Engineer: The target is the human adapter protein SH3BGRL: VIRVYIASSSGSTAIKKKQQDVLGFLEANKIGFEEKDIAANEENRKWMRENVPENSRPATGYPLPPQIFNESQYRGDYDAFFEARENNAVYAFLGLTAPPGSKEAEVQAKQQA

The starting antibody Fv is: VH: EVQLVESGAEVKKPGSSVKVSCKASGGTFSSYAISWVRQAPGQGPEWMGGIIPILGIAKYAPKFQGRVTITADDFAGTVYMELSSLRSEDTAMYYCARDDYWGSGFDYWGKGTTVTVSS VL: QSVLTQPPSVSAAPGQKVTISCSGSSSNIGNNYVSWYQQLPGTAPKLLIYDNNKRPSGIPDRFSGSKSGTSATLGITGLQTGDEANYYCGTWDSSLSAGVVFGGGTKLTVL

Co-folded model of the target and the binder:
Amino acid sequence: VIRVYIASSSGSTAIKKKQQDVLGFLEANKIGFEEKDIAANEENRKWMRENVPENSRPATGYPLPPQIFNESQYRGDYDAFFEARENNAVYAFLGLTAPPGSKEAEVQAKQQA
Amino acid sequence: EVQLVESGAEVKKPGSSVKVSCKASGGTFSSYAISWVRQAPGQGPEWMGGIIPILGIAKYAPKFQGRVTITADDFAGTVYMELSSLRSEDTAMYYCARDDYWGSGFDYWGKGTTVTVSS
Amino acid sequence: QSVLTQPPSVSAAPGQKVTISCSGSSSNIGNNYVSWYQQLPGTAPKLLIYDNNKRPSGIPDRFSGSKSGTSATLGITGLQTGDEANYYCGTWDSSLSAGVVFGGGTKLTVL
């Protein structure tokens, strides 16, 4: 299952928009996911802090939401998601198989030809 | 480089309130936990509470719940701590300090500011 | 009687090694990362060790940290007179009213 770490009480408009963009995409494409709220739940905050890989952390500070996992496997942050979406590679980014007939499946078929 | 600067020393009467500020320079503080830690003479540090502005989280130590309020002004780059109903036991050095989500440890500390409560 | 217990003092000669203990519980040291601070007279605390055993940039490797169960230890080798200070452990406590807790401190004297 896809797990998205978010902060529901964030005072940052940028973070709220990024979180909504990720969750909205997953909902619109009927991709199953769980929200993990780090503002309301200290254990979620601790888990995210411990499980974003060292080489995926920012140069300063600590990783900010949203952070995307498939089960416990780290997939990336908003920038990685955005890039994957722009390249029609979101299912691959999530560690999922693209639906037959989707634009992503079409792009993959062209690359193999 | 990050620097944290508390407002100037204060002398207060019992029963009054004090509001101390902490201004960050050389970086942002909104994505970090900014805490207030006090230290009475001859004693160890004591965490009063803190705030993570970008996550919308404020927490207070139980000892200070109801007497302390911590707020942030992201535009001014400043965190405030207000302590009410002051007592002589509140006489201490007050520090602001920065941490990554209250999990790593305080990597930057202000120089501290003295609050003295006397009649 | 603080949540975290440290010995009040330790001492050793220059060049020797000391360890400073910090005892807590499962709600703090047992399940959370430990940090250590040095406080020279008249100054603010300075971070020596974070995440149990990691050193910030600029902290020499003669300072080390470790954790076992509900106890943490700060080790200092090659003692220098400039190490004479108070040392505090700190950690998050996840009990009913979660927050940061500190030890009562250990005064290190270098003889």

Where do they meet?

Analyst: Every structure and outcome here is predicted; none is measured. H: and L: mark the binder's heavy and light chains, target residues have no prefix, and numbering is sequential along each chain.

In CDR-H2, H:Ile54 and H:Leu55 lie against Ile15, Ile38, Leu64 and Pro65. H:Tyr32 and H:Tyr101 meet the loop from Thr60 to Tyr62. The light chain faces a charged helix bearing Glu42, Lys46, Arg49 and Glu50.

Engineer: The first step combines H:Asp100Glu, H:Phe106Met, H:Tyr108Val and L:Asn32Asp. Should it be avoided?

Analyst: No, it slightly boosts predicted binding, and all four mutations carry forward. In CDR-H3, H:Asp100 only grazes the target, whereas the longer glutamate forms a salt bridge with Arg49 and rests on Tyr62. In CDR-L1, L:Asp32 turns a hydrogen bond with Lys46 into a salt bridge. The other two positions make no lasting contact before or after. Charge pairing plausibly helps, but no mutation is isolated.

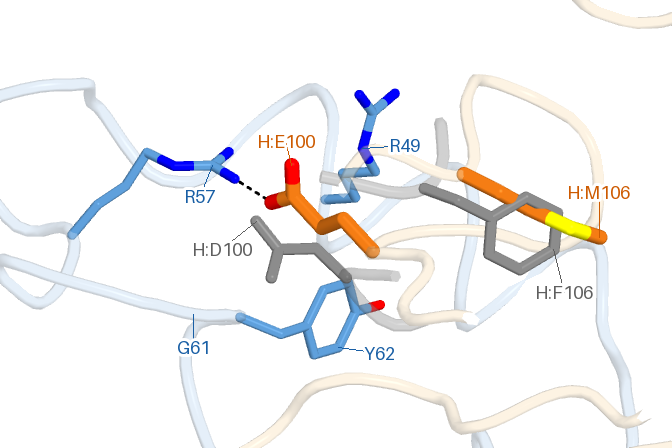
H:Asp100Glu and H:Phe106Met, with old side chains gray, new ones orange, and target Arg49, Arg57, Gly61 and Tyr62 blue. In every panel, a dashed line is a polar contact in that particular model; the text counts only contacts that most of the models share.

Engineer: Does H:Leu55Tyr with L:Asp32Asn bring stronger binding than the best design so far?

Analyst: No, predicted binding weakens sharply. H:Leu55 sits against Pro65 while its backbone bonds to Ser9 and Ser10, and L:Asp32 pairs with Lys46. The variant cannot be placed reliably, so its contacts are unknown. Since the starting design accommodates L:Asn32, the bulky tyrosine is the likelier problem.

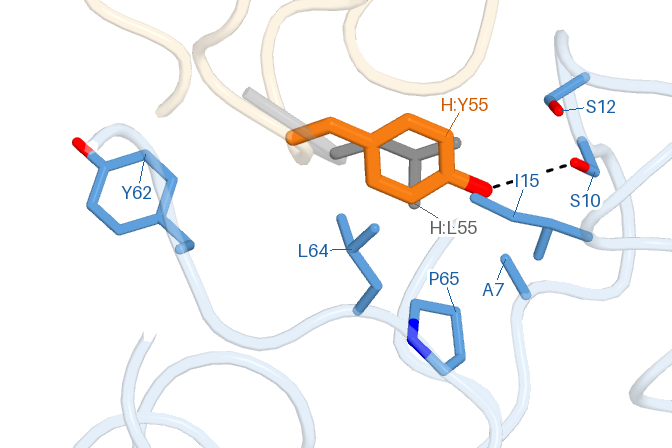
H:Leu55Tyr near target Ser10, Ile15, Leu64 and Pro65, with the old binder overlaid on the new pose.

Engineer: I'm curious whether H:Ser31Ala with H:Leu55Ala leaves the target bound more firmly.

Analyst: No, far less firmly in the prediction, with no dependable binding geometry. In CDR-H1, H:Ser31 hydrogen-bonds to the Tyr62 backbone and touches Tyr62 and Leu64. The alanines remove its hydroxyl and most of the leucine side chain that covers Pro65. Either loss could matter.

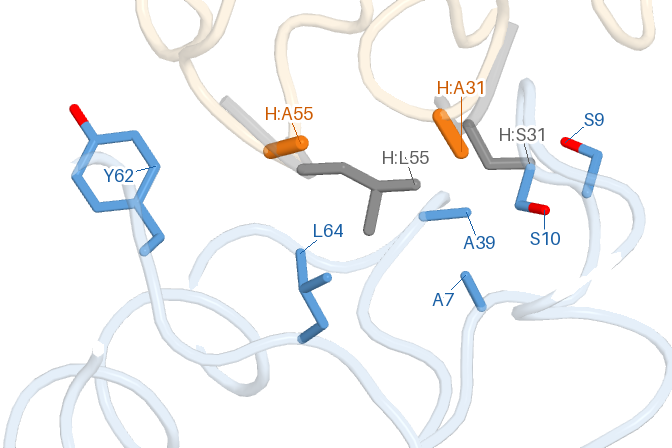
H:Leu55Ala and H:Ser31Ala near target Ser9, Ser10, Tyr62 and Leu64, with the old binder overlaid on the new pose.

Engineer: Would H:Gly103Asp with L:Asp32Asn outcompete the best design so far?

Analyst: Plausibly, by a slight predicted margin, and both are kept. H:Gly103 in CDR-H3 has no stable contact, while aspartate forms a salt bridge with Arg49. L:Asn32 returns from a salt bridge to a hydrogen bond with Lys46, and L:Trp92 gains a bond to Glu42. These gains may just outweigh the lost charge pair and a few lost heavy-chain contacts.

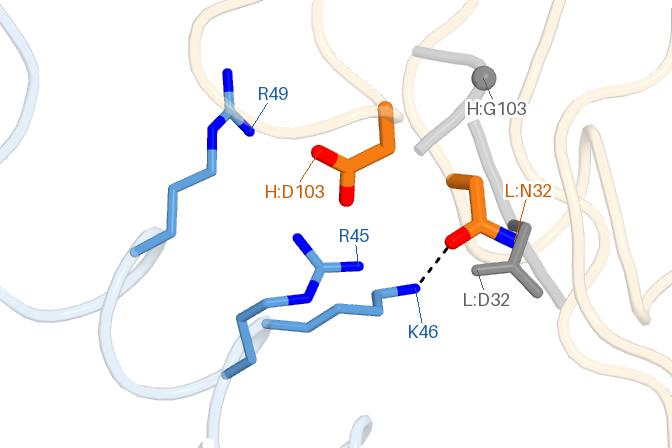
L:Asp32Asn and H:Gly103Asp with target Arg45, Lys46 and Arg49.

Engineer: Can you tell me whether combining H:Tyr32Ser, H:Ile54His, H:Ile57Trp and H:Asp103Tyr improves or worsens binding?

Analyst: It greatly worsens predicted binding, and no trustworthy complex emerges. Beforehand, H:Tyr32 lies on Gly61, H:Ile54 on Ile15 and Leu64, and H:Ile57 on Ala39, while H:Asp103 pairs with Arg49. The step removes a ring and a charge and puts polarity and bulk against nonpolar residues, so the blame cannot be assigned.

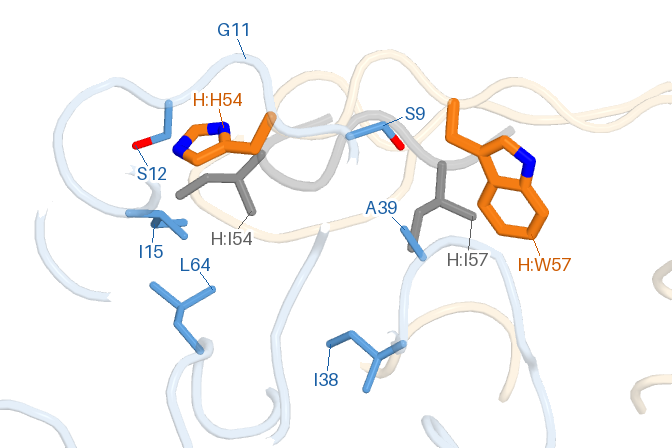
H:Ile54His and H:Ile57Trp with target Ile15, Ile38, Ala39 and Leu64.

Engineer: Should H:Asp103Gly with L:Ser94Arg be avoided?

Analyst: Yes, modelled binding drops steeply, leaving the binder's placement uncertain. Glycine gives up the Arg49 salt bridge. L:Ser94 in CDR-L3 only brushes Lys46, and an arginine there might crowd or repel that lysine. Earlier designs dock with H:Gly103, which casts suspicion on the arginine without proving it responsible.

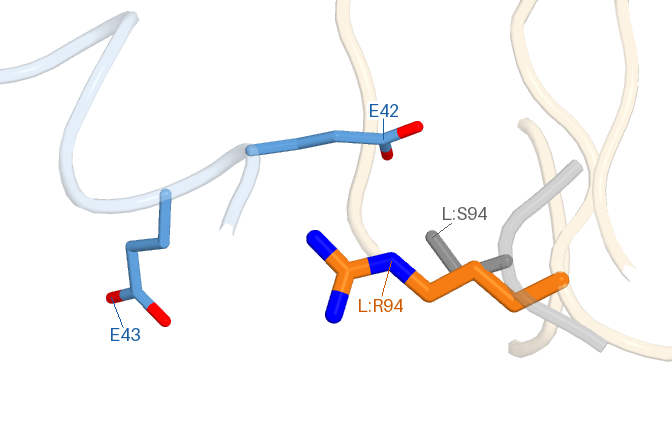
L:Ser94Arg near target Glu42 and Glu43, with the old binder overlaid on the new pose.

Engineer: Does H:Ser31Tyr with H:Asp103Gly bring stronger binding?

Analyst: No, computed binding is much weaker, with no reliable structure to inspect. The small H:Ser31 bonds to the Tyr62 backbone and touches Leu64, so a tyrosine may not fit. The salt bridge from H:Asp103 to Arg49 is also forfeited.

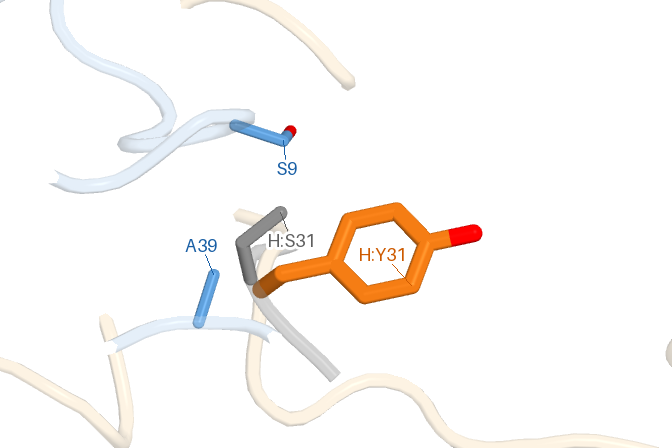
H:Ser31Tyr near target Ser9 and Ala39, with the old binder overlaid on the new pose.

Engineer: Do H:Ser30Asn, H:Ser31Thr and H:Asp103Gly leave the target held more firmly?

Analyst: No, the predicted hold is far looser, and the new contacts are unresolved. H:Ser30 has no persistent contact to lose. Threonine keeps the hydroxyl of H:Ser31, but its extra methyl might disturb the bond to Tyr62. That cannot be separated from losing the aspartate at Arg49.

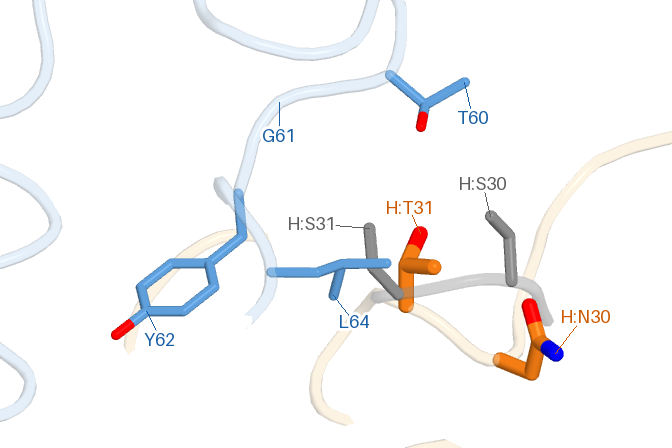
H:Ser31Thr and H:Ser30Asn with target Thr60, Gly61, Tyr62 and Leu64.

Engineer: Would a variant with H:Ser31Asn, H:Gly50Trp, H:Lys59Asn and L:Asn31Lys outcompete the best design so far?

Analyst: Yes, it is predicted to, and all four carry forward. Where serine bonds to the Tyr62 backbone, H:Asn31 bonds to the backbones of both Thr60 and Tyr62 and rests on Gly61. An amide, both donor and acceptor, suits such exposed backbone. In CDR-H2, H:Trp50 reaches Arg45, which glycine does not, while H:Asn59 loses the lysine's salt bridge with Glu42. L:Lys31 retains a backbone bond to Lys46. The gain belongs to the group.

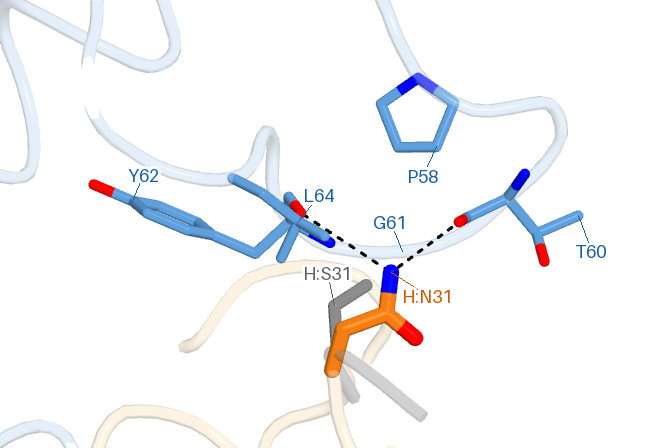
H:Ser31Asn with target Pro58, Thr60, Gly61, Tyr62 and Leu64.

Engineer: Do H:Ile52Phe, L:Lys31Asn and L:Asn32His improve or worsen binding?

Analyst: They worsen it greatly in the prediction. H:Phe52 in CDR-H2 gains a contact with Tyr62 that isoleucine lacks, but H:Asn31 loses a bond to Tyr62 and H:Leu55 one to Ser10, suggesting the ring displaces its neighbours. L:Asn31 keeps the backbone bond to Lys46, but L:His32 merely skims that lysine, where asparagine hydrogen-bonds to it.

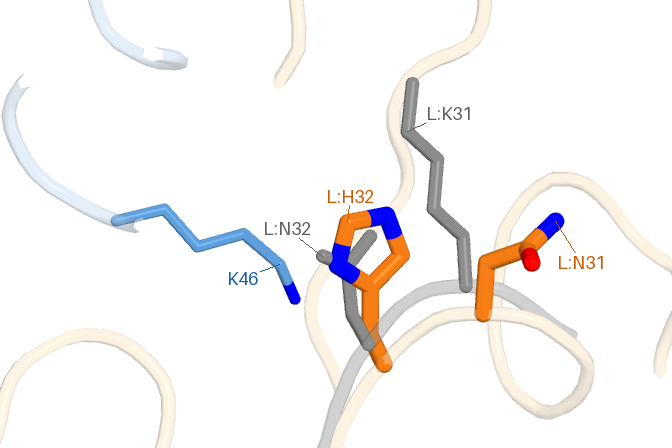
L:Lys31Asn and L:Asn32His with target Lys46.

Engineer: Should H:Asp103Tyr with L:Lys31Asn be avoided?

Analyst: Yes, expected binding drops. Tyrosine trades the Arg49 salt bridge for packing and a hydrogen bond with Arg45, and CDR-H1 loses bonds to Thr60 and Tyr62. L:Asn31 preserves the backbone bond to Lys46 but removes a positive charge. The neutral ring seems a poor substitute for the acid, though either mutation may contribute.

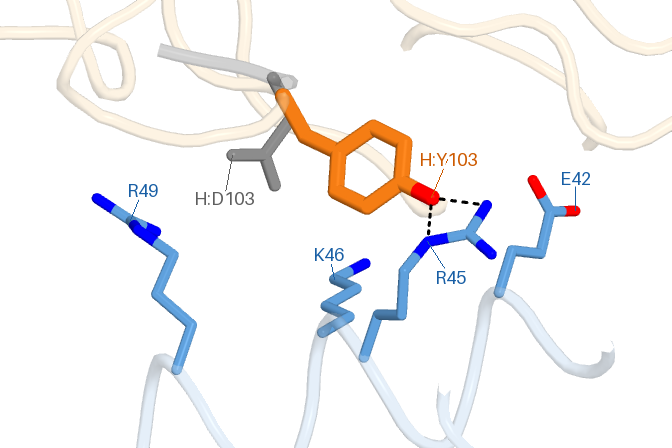
H:Asp103Tyr with target Glu42, Arg45, Lys46 and Arg49.

Engineer: Does H:Tyr101Asp with H:Asp103Tyr bring stronger binding?

Analyst: No, predicted binding probably weakens, so neither is kept. H:Tyr101 lies against Arg49, Tyr62 and Pro63 and hydrogen-bonds to Arg57. Aspartate still touches Tyr62 and makes backbone bonds to it and Arg49, but covers less surface. H:Tyr103 again turns to Arg45, and H:Asn31 loses contacts with Gly61 and Tyr62. Ring and acid do not appear interchangeable.

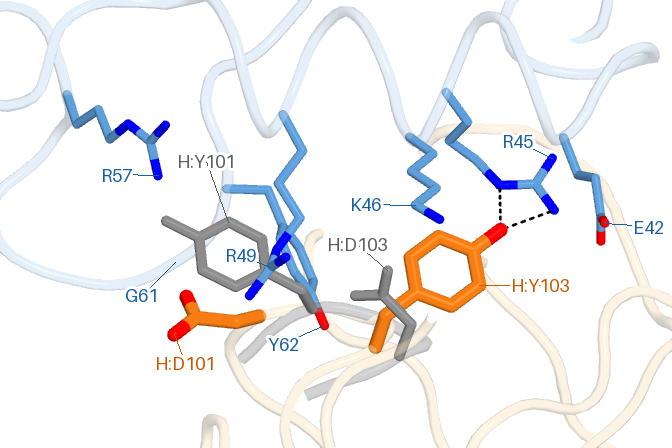
H:Tyr101Asp and H:Asp103Tyr with target Arg45, Arg49, Arg57 and Tyr62.

Engineer: I'm curious whether H:Asn59Lys alone leaves the target bound more firmly.

Analyst: Yes, more firmly as modelled, and this reversion is kept. The asparagine hardly reaches Arg45, the lysine has no consistent partner, and H:Trp50 loses its Arg45 contact, so the contacts do not explain the gain.

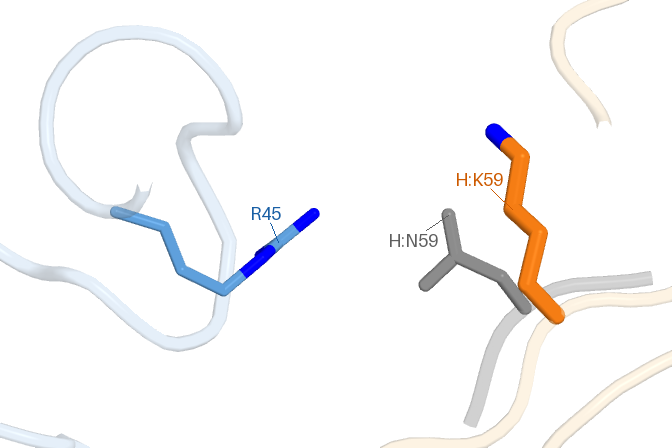
H:Asn59Lys with target Arg45.

Engineer: Would H:Lys59Asn, H:Asp103Glu and L:Lys31Asn together outcompete the best design so far?

Analyst: No, that variant is predicted to lose by a wide margin. H:Asn59 undoes the previous gain. The longer glutamate pairs with Arg45 instead of Arg49, and H:Tyr101 loses contact with Arg49 and Arg57. L:Asn31 also lacks the salt bridge that L:Lys31 now makes with Glu43. All three may contribute.

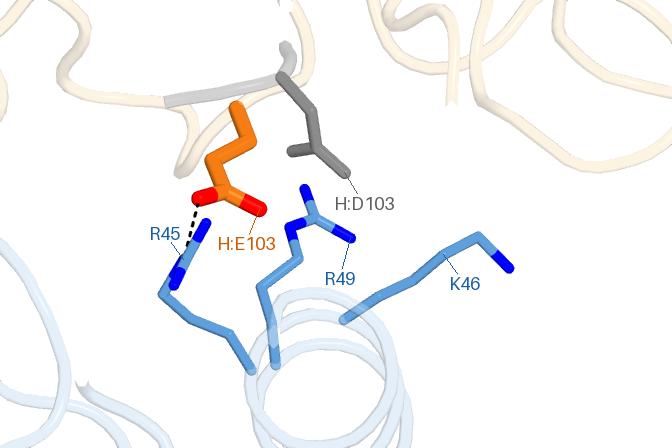
H:Asp103Glu with target Arg45, Lys46 and Arg49.

Engineer: Which design is best overall?

Analyst: The one from the H:Asn59Lys step, predicted to bind far better than the start, with moderate confidence in its interface. It carries H:Ser31Asn, H:Gly50Trp, H:Asp100Glu, H:Gly103Asp, H:Phe106Met, H:Tyr108Val and L:Asn31Lys.

Its sequence is: VH: EVQLVESGAEVKKPGSSVKVSCKASGGTFSNYAISWVRQAPGQGPEWMGWIIPILGIAKYAPKFQGRVTITADDFAGTVYMELSSLRSEDTAMYYCARDEYWDSGMDVWGKGTTVTVSS VL: QSVLTQPPSVSAAPGQKVTISCSGSSSNIGKNYVSWYQQLPGTAPKLLIYDNNKRPSGIPDRFSGSKSGTSATLGITGLQTGDEANYYCGTWDSSLSAGVVFGGGTKLTVL

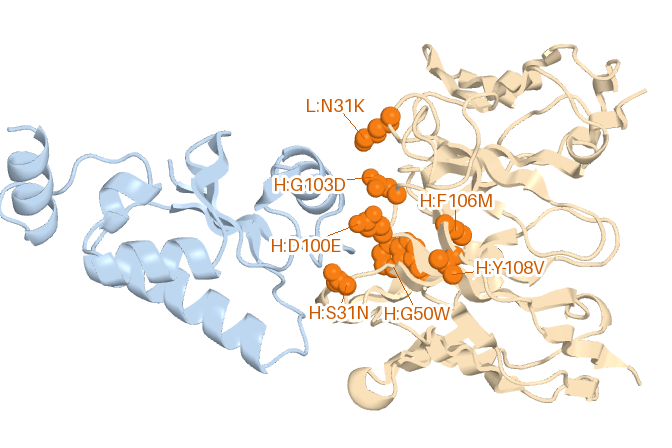
The whole final complex, with the target pale blue, the binder pale orange, and side chains that differ from the start as orange spheres.

Engineer: What does this target want from a binder?

Analyst: The predictions favor complementary charges along the helix: H:Asp103 and L:Asp51 at Arg49, and L:Lys31 at Glu43, with L:Asn32 bonding to Lys46. Around Tyr62, they favor an amide at H:31, glutamate at H:100 and tyrosines at H:32 and H:101. The nonpolar patch suits the aliphatic H:Ile54, H:Leu55 and H:Ile57. Lysine is preferred to asparagine at H:59, for unclear reasons.

They disfavor variants that shrink or enlarge H:Leu55, replace H:Asp103, put alanine, threonine or tyrosine at H:31, or add bulk at H:52, L:32 or L:94. Only H:59 is changed alone, so the other preferences are inferred from contacts and combined mutations.